# Antibody Fv variants against a PadR N-terminal domain

A strand lysine, held between two antibody glutamates in the starting model, marks this site on the target, a transcription regulator PadR N-terminal domain-containing protein from Cytophagales. All structures and outcomes here are computed predictions, and none comes from a measurement.

Target: MKKLKLGAFEELVLLTTGVLQDNAYGVTIKLELEEQLNKSISLGALYSALQRLEEKGWVNSRIGGITEKQGGRRKQYFDITKEGMSILDEVRAMRNSLFDRLPQAKINLIKP

Starting design: VH: QVQLQESGPGLVKPSETLSLTCTVSGFSVRYFSIHWVRQAPGKGLEWLGVIEPDRSTYYNTPFTSRLTISVDTSKNQFSLKLSSVTAADTAVYYCARELKDSLEHWGQGTLVTVSS VL: EIVLTQSPDFQSVTPKEKVTITCRASQSVGTSLHWYQQKPDQSPKLLIKHASELESGIPSRFSGSGSGTDFTLTINSLEAEDAATYYCQQSEDYPLTFGQGTKLEIK

Computed backbone of the complex, before any changes:
């Protein structure tokens, strides 16, 4: 079904949300992703991906977020759902199945 | 094991700058907000300010001109500097880690006395 | 700034009795209200987060309730070890503020 519409960026966002557990909100997710990707991530792209993940039922959000007023305190927290964990596991299993079929000798040729 | 430990001089002279460090372990300083809270002897808790993961800082109103909170990620340390101190700044100073809007881990505190 | 007013300031209580401490906010804080316990010469310890969520490792005799401006911390069967000062704290808006504290002593 539509689980195949988990894009590469969405997968990273979903993984990062799960890794951060109770500490996942826009700023922390962005910082972790930027560390892993070694590049700048726009907050707009991040929130767009989070919104799509929420629509698919793979994350939930809790309102504690910023009020958009000066000196905002509230954060919008995101939690990975059981369904989100399941899709990550399925995608990883499929990817590992294909990787395990690569010729071992060719893998050794590309190692640093 | 999340741990926070405050350290600094126990005695500071009036008009000088109070400098404290909060050394942390068991979590990445890059991803957590750290708050500073103080407690004058026999008194209640007073929030001083916070540094957030993006290095934004927010200070309680009475301290905006005297307080600086910073982080050194390479040392796993947060710092507090409070300038122009008086006897009213005598207190136990705590650092605390925020998780989901609450202060879930606190250091043991360090007493700073402002006296000649 | 949001002022938190606790009641009572002090209470002397018999073991095994029910204790109720209230916290009133000067404006709505939703459920962004947390409770801490502080024993003499110790750091504060988080008990209840978000008005009613029991922190991991805290005995089930502690509970919290309320939303908006009126909040309650309840100790259903007081133990001797619960003698401490209790603080509410709001995280709805900066600056973060604490209540003035409620000291519980055992009779």
């Amino acid at each position: 079904m539509k689980k195949l519409k988990l894009g590469a960026f969405e997968e990273l966002v979903l993984l990062t949300t799960g890794v951060l557990q109770d500490n996942a909100y826009g700023v922390t997710i962005k910082l972790e992703l930027e560390e892993q990707l070694n590049k700048s991530i726009s907050l707009g792209a991040l929130y767009s991906a989070l919104q799509r993940l929420e629509e698919k039922g793979w994350v939930n959000s809790r309102i504690g977020g910023i009020t958009e007023k000066q000196g905002g305190r509230r954060k919008q927290y995101f939690d990975i759902t059981k369904e989100g964990m399941s899709i990550l596991d399925e995608v990883r299993a499929m990817r590992n199945s294909l990787f395990d079929r690569l010729p071992q000798a060719k893998i050794n040729l590309i190692k640093p | 094991q999340v741990q926070l430990q405050e350290s600094g001089p126990g005695l500071v002279k009036p008009s000088e700058t109070l400098s404290l460090t909060c050394t942390v372990s068991g979590f990445s300083v890059r991803y957590f907000s750290i708050h500073w809270v103080r407690q004058a002897p026999g008194k209640g808790l007073e929030w001083l300010g916070v540094i957030e993961p993006d290095r934004s800082t927010y200070y309680n109103t009475p301290f905006t001109s005297r307080l600086t909170i910073s982080v050194d990620t390479s040392k796993n340390q947060f710092s507090l500097k409070l300038s122009s101190v008086t006897a009213a700044d005598t207190a136990v100073y705590y650092c605390a880690r925020e998780l989901k809007d609450s202060l879930e881990h606190w250091g043991q505190g360090t007493l700073v006395t402002v006296s000649s | 700034e949001i002022v938190l007013t606790q009641s009572p300031d002090f209470q002397s209580v018999t073991p095994k009795e029910k204790v109720t401490i209230t916290c009133r906010a000067s404006q709505s804080v939703g459920t962004s209200l947390h409770w801490y316990q502080q024993k003499p010469d110790q750091s504060p310890k988080l008990l209840i987060k978000h008005a009613s969520e029991l922190e991991s490792g805290i005995p089930s005799r502690f509970s919290g309730s309320g939303s908006g401006t009126d909040f309650t911390l309840t100790i259903n069967s007081l133990e001797a070890e619960d003698a401490a000062t209790y603080y509410c704290q709001q995280s709805e808006d900066y600056p973060l503020t604490f209540g003035q504290g409620t000291k519980l002593e055992i009779k």

The prefixes H: and L: mark the binder's heavy and light chains, and unprefixed residues belong to the target. Numbering is sequential along each chain.

## CDR-H2 and the CDR3 loops

With H:P53M, predicted affinity falls sharply. The original CDR-H2 proline rests against Thr28 on a target helix, whereas the methionine variant cannot be placed reliably. The longer side chain may not fit, or the loop may need proline's rigidity.

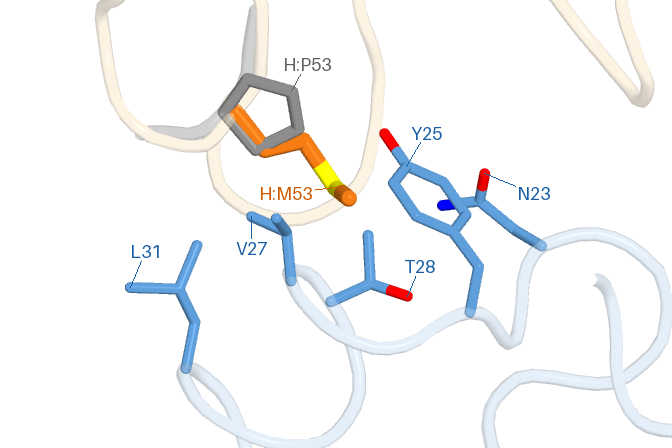
H:P53M is overlaid on the earlier pose near Tyr25, Val27 and Thr28, with the old side chain gray, the new one orange and target residues blue. Only one of the repeated predictions is pictured each time, with dashes for its possible hydrogen bonds; some don't hold up in repeat predictions, and the text doesn't count them.

H:E98D leaves predicted affinity about the same. In CDR-H3, H:Glu98 forms salt bridges with Arg73 and the strand lysine, Lys75, while the shorter aspartate only grazes Lys75 and Tyr77. New contacts elsewhere, including a hydrogen bond from H:Asp101 to the Gly65 backbone, may offset the loss.

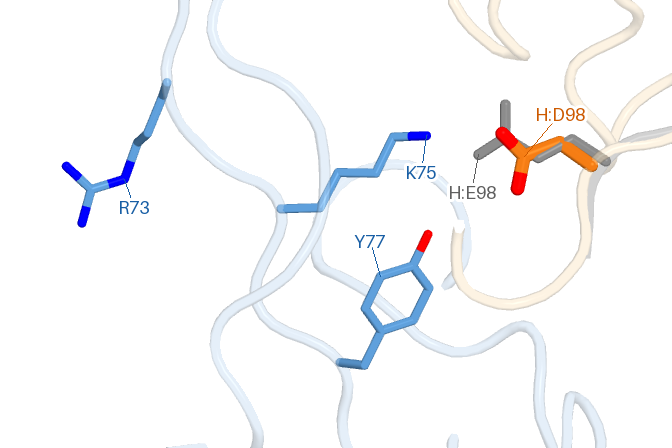
H:E98D is shown with Arg73, Lys75 and Tyr77.

The variant combining H:P53M and H:K100G is expected to be a much weaker binder. Glycine removes a side chain that bridges Asp22 and Asp79 and lies against Tyr77, and again no dependable pose emerges. Since H:P53M alone is so damaging, the glycine's cost is unknown.

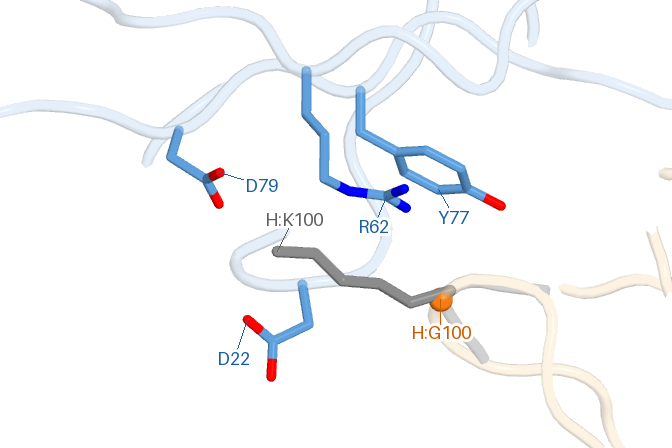
H:K100G is overlaid on the earlier pose beside Asp22, Arg62, Tyr77 and Asp79.

Together, L:E92Q and L:Y94F make little difference to the modelled interaction. In CDR-L3, glutamine trades the Arg74 salt bridge for packing and a backbone hydrogen bond with Thr67. Phenylalanine keeps the tyrosine's contact with Gly72 and exchanges Arg73 for Ile66, suggesting that the hydroxyl is dispensable.

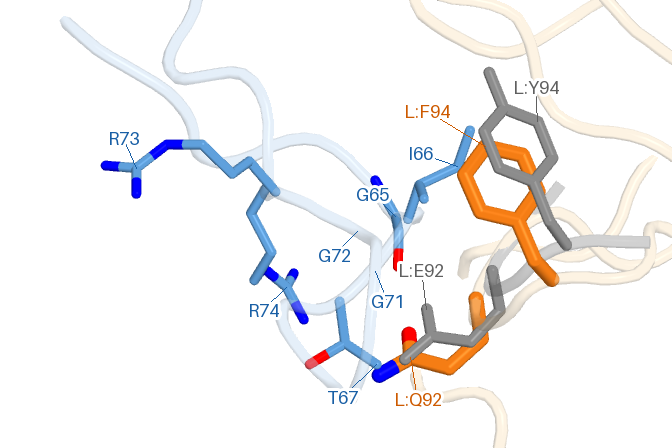
L:E92Q and L:Y94F appear with Ile66, Thr67, Gly72, Arg73 and Arg74.

## CDR-H3 and the target's strands

Predicted affinity holds roughly steady with H:D101N. The aspartate's salt bridges to Arg62 and Arg73 disappear, while asparagine sits against Gly64 and Tyr77 and hydrogen-bonds to the Gly65 backbone. A small, neutral polar group seems sufficient here. The starting sequence remains the working design.

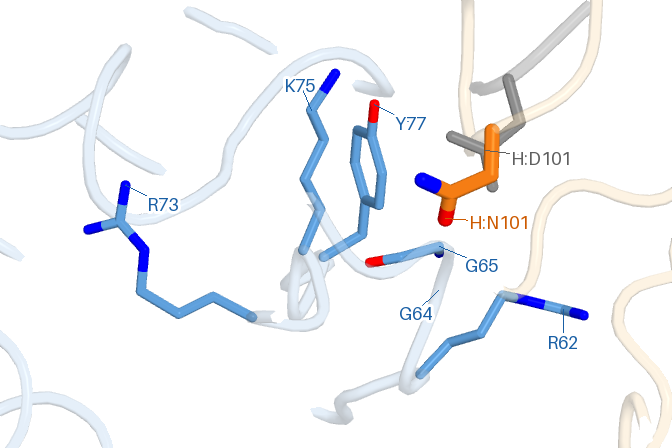
H:D101N is shown with Arg62, Gly64, Gly65, Arg73 and Tyr77.

With H:K100R, predicted affinity rises, and this variant becomes the working design. Arginine retains lysine's contacts with Asp22, Asp79 and Tyr77, although it lies near the positive Arg62. Its broad, flat guanidinium group may better suit two carboxylates and an aromatic ring. Elsewhere, H:Asp101 gains contacts with Gly64 and Gly65, H:Pro53 eases away from Thr28, and the salt bridges from H:Glu52 to Lys75 and H:Glu98 to Arg73 are lost.

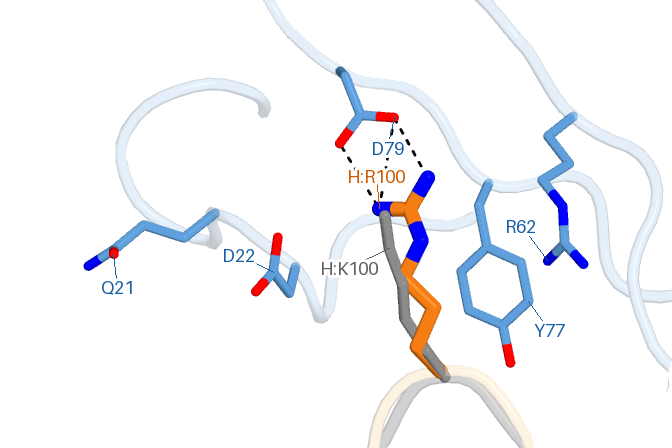
H:K100R appears among Asp22, Arg62, Tyr77 and Asp79.

## CDR-H1 and the CDR3 loops

Pairing H:R30W with L:S91Q leaves the modelled interaction essentially unchanged. Tryptophan gives up the arginine's salt bridge to Glu35 and only brushes the target's Leu31. L:Gln91, like the serine, scarcely reaches Gly65 and Ile66. New contacts from H:Asp54 to Arg73 and H:Tyr58 to Gly71 may compensate.

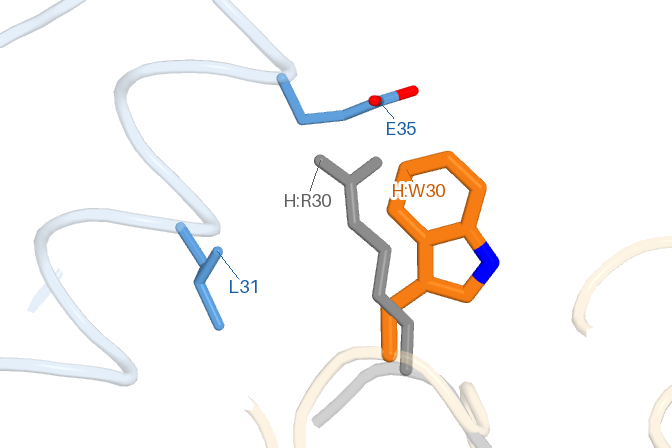
H:R30W is shown with the target's Leu31 and Glu35.

Predicted affinity is lower with H:S33A and H:R100K. Alanine, like the serine before it, makes only marginal contact with Lys75, and lysine keeps both of arginine's salt bridges. The contacts explain little, but the result fits the earlier preference for arginine, without excluding a cost from alanine.

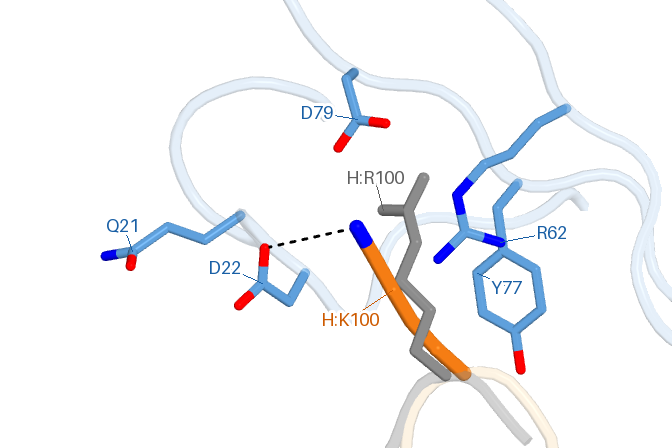
H:R100K appears with Asp22, Arg62, Tyr77 and Asp79.

When H:Y31L accompanies L:S91Q, the modelled interaction gets stronger, and both mutations enter the working design. Leucine keeps the backbone hydrogen bond to Asn23 and the packing against Glu32, but lacks tyrosine's hydrogen bonds to Glu32 and Glu35. H:Arg30 now pairs with Glu32, perhaps because its smaller neighbour leaves room, and H:Asp101 pairs with Lys75. L:Gln91 remains peripheral, though neither mutation is tested alone.

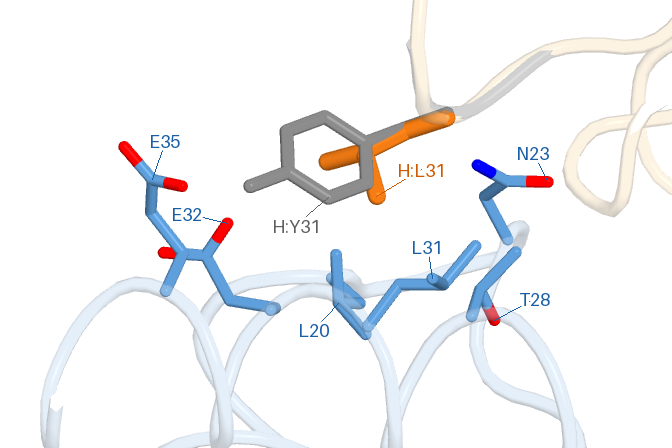
H:Y31L is shown with the target's Asn23, Thr28, Leu31, Glu32 and Glu35.

## The helical face and the surface around Tyr77

H:P53Y makes the modelled interaction far weaker. Proline only skims Tyr25, Val27, Thr28 and Leu31 of the target, whereas tyrosine presses against Tyr25 and Val27. These added contacts do not account for the drop, which may instead reflect crowding or a less well-defined loop.

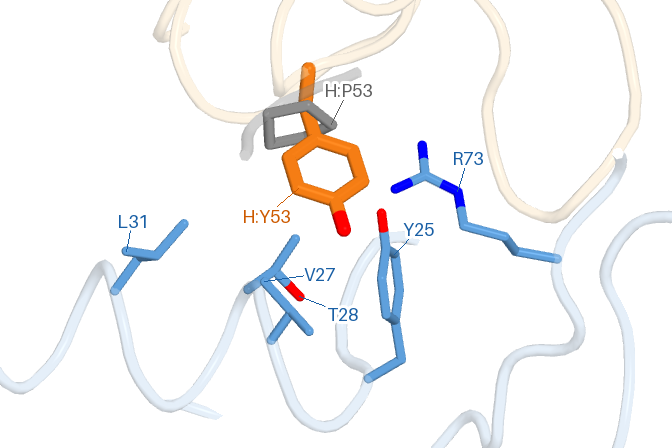
H:P53Y appears beside the target's Tyr25, Val27, Thr28 and Leu31.

A variant carrying H:R30H and H:D101M is expected to be a weaker binder. Histidine hydrogen-bonds to Glu35 but loses the Glu32 salt bridge. Methionine replaces the aspartate's polar bonds to Gly65, Lys75 and Tyr77 with packing, and H:Arg100 loses its bridge to Asp22. The combined loss of charge pairing is a plausible cause.

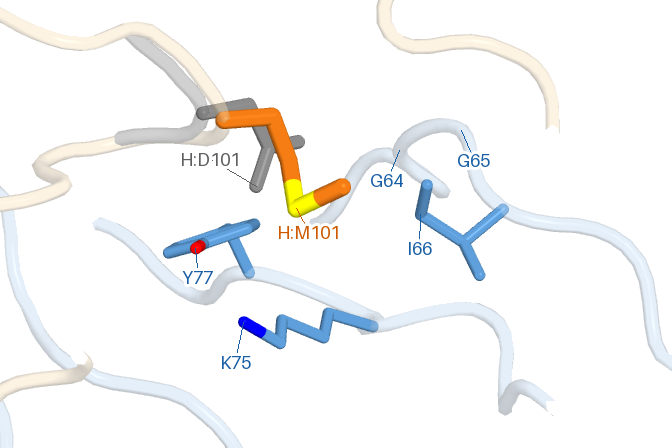
H:D101M is shown with Gly65, Ile66, Lys75 and Tyr77.

Predicted affinity falls with H:D54M and H:R100F. Methionine settles against the target's Val27 and Leu31, which the aspartate hardly reaches. Phenylalanine lies against Arg62 and Tyr77 but cannot form arginine's salt bridges to Asp22 and Asp79, a loss that probably outweighs any benefit from the new packing.

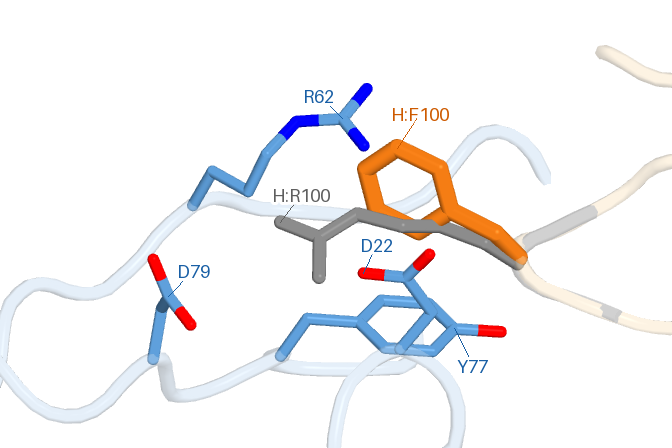
H:R100F appears among Asp22, Arg62, Tyr77 and Asp79.

With H:P53H and L:H50Y, predicted affinity is much lower. H:His53 replaces proline's glancing contacts with a hydrogen bond to Tyr25 and packing against Val27, while L:Tyr50 meets Arg62 more fully than its predecessor. The contacts offer no clear explanation, but the other variants at H:53 make the loss of proline the likelier cause.

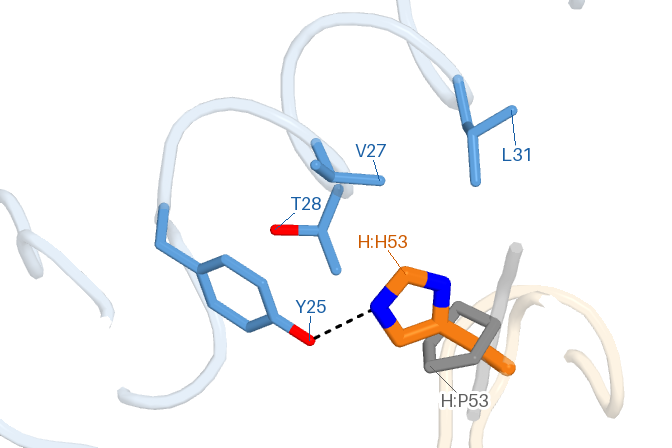
H:P53H is shown with the target's Tyr25, Val27, Thr28 and Leu31.

The variant with H:D54M and H:E104D is expected to be a stronger binder, and it becomes the working design. Methionine again covers the target's Val27 and Leu31, a nonpolar patch likely to suit it better than aspartate, this time with H:Arg100 intact. H:Tyr58 also gains a hydrogen bond to the Gly71 backbone. Neither acid at H:104 contacts the target consistently, although an indirect contribution remains possible.

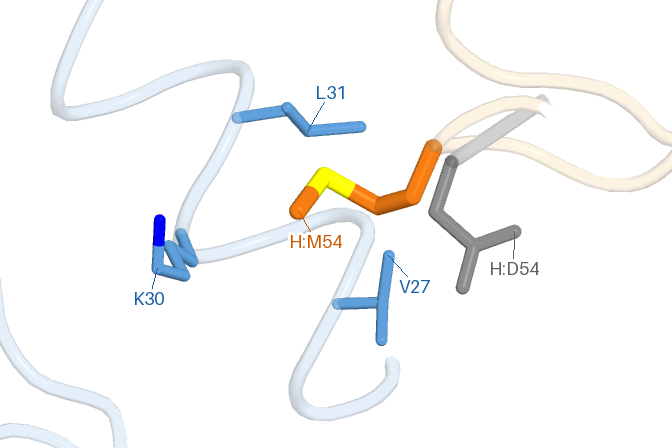
H:D54M appears with the target's Val27, Lys30 and Leu31.

The modelled interaction gets weaker with H:R30W and H:S33A. Tryptophan loses the Glu32 salt bridge and sits only loosely against the helix, while neither residue at H:33 makes a lasting contact. L:Asp93 also loses its packing against Lys69. Tryptophan's tolerance in an earlier variant suggests that H:Arg30 matters more once it pairs with Glu32, but alanine may share the responsibility.

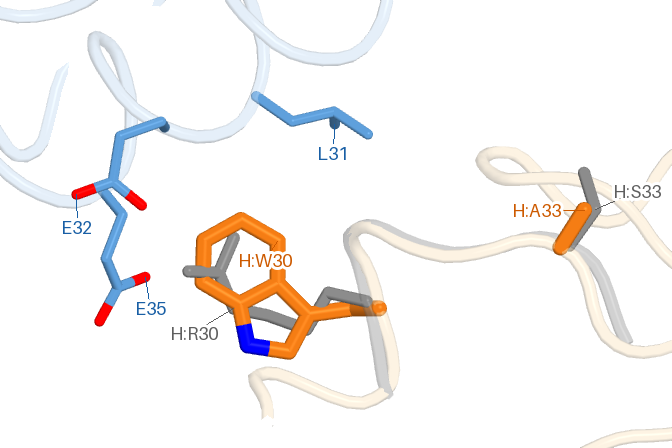
H:R30W and H:S33A are shown with the target's Leu31, Glu32 and Glu35.

## The whole interface

The best design carries H:Y31L, H:D54M, H:K100R, H:E104D and L:S91Q. Its predicted affinity is much higher than that of the starting design, and its interface is modelled with confidence.

Final design: VH: QVQLQESGPGLVKPSETLSLTCTVSGFSVRLFSIHWVRQAPGKGLEWLGVIEPMRSTYYNTPFTSRLTISVDTSKNQFSLKLSSVTAADTAVYYCARELRDSLDHWGQGTLVTVSS VL: EIVLTQSPDFQSVTPKEKVTITCRASQSVGTSLHWYQQKPDQSPKLLIKHASELESGIPSRFSGSGSGTDFTLTINSLEAEDAATYYCQQQEDYPLTFGQGTKLEIK

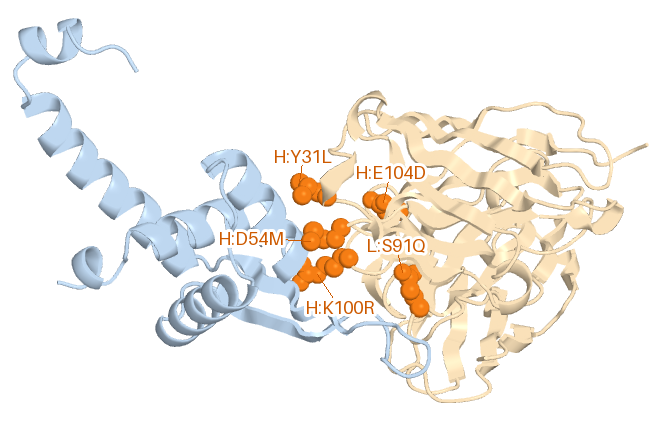
The final complex is shown with the target pale blue, the binder pale orange and the mutated side chains as orange spheres.

The predictions favor a polar CDR-H3, with arginine at H:100 spanning Asp22 and Asp79 and a small hydrogen-bonding residue at H:101 beside Gly65 and Tyr77. Along the helix, they favor a combination of arginine at H:30 for Glu32, leucine at H:31, and a nonpolar methionine at H:54 for the target's Val27 and Leu31. H:98 appears to accept either acid near Lys75, and CDR-L3 tolerates conservative changes against the loop from Ile66 to Gly72.

The models disfavor combinations that trade the polar bonds at H:100 or H:101 for hydrophobic packing. Above all, they favor keeping H:Pro53: despite its light contact, every variant with a larger residue there has far lower predicted affinity.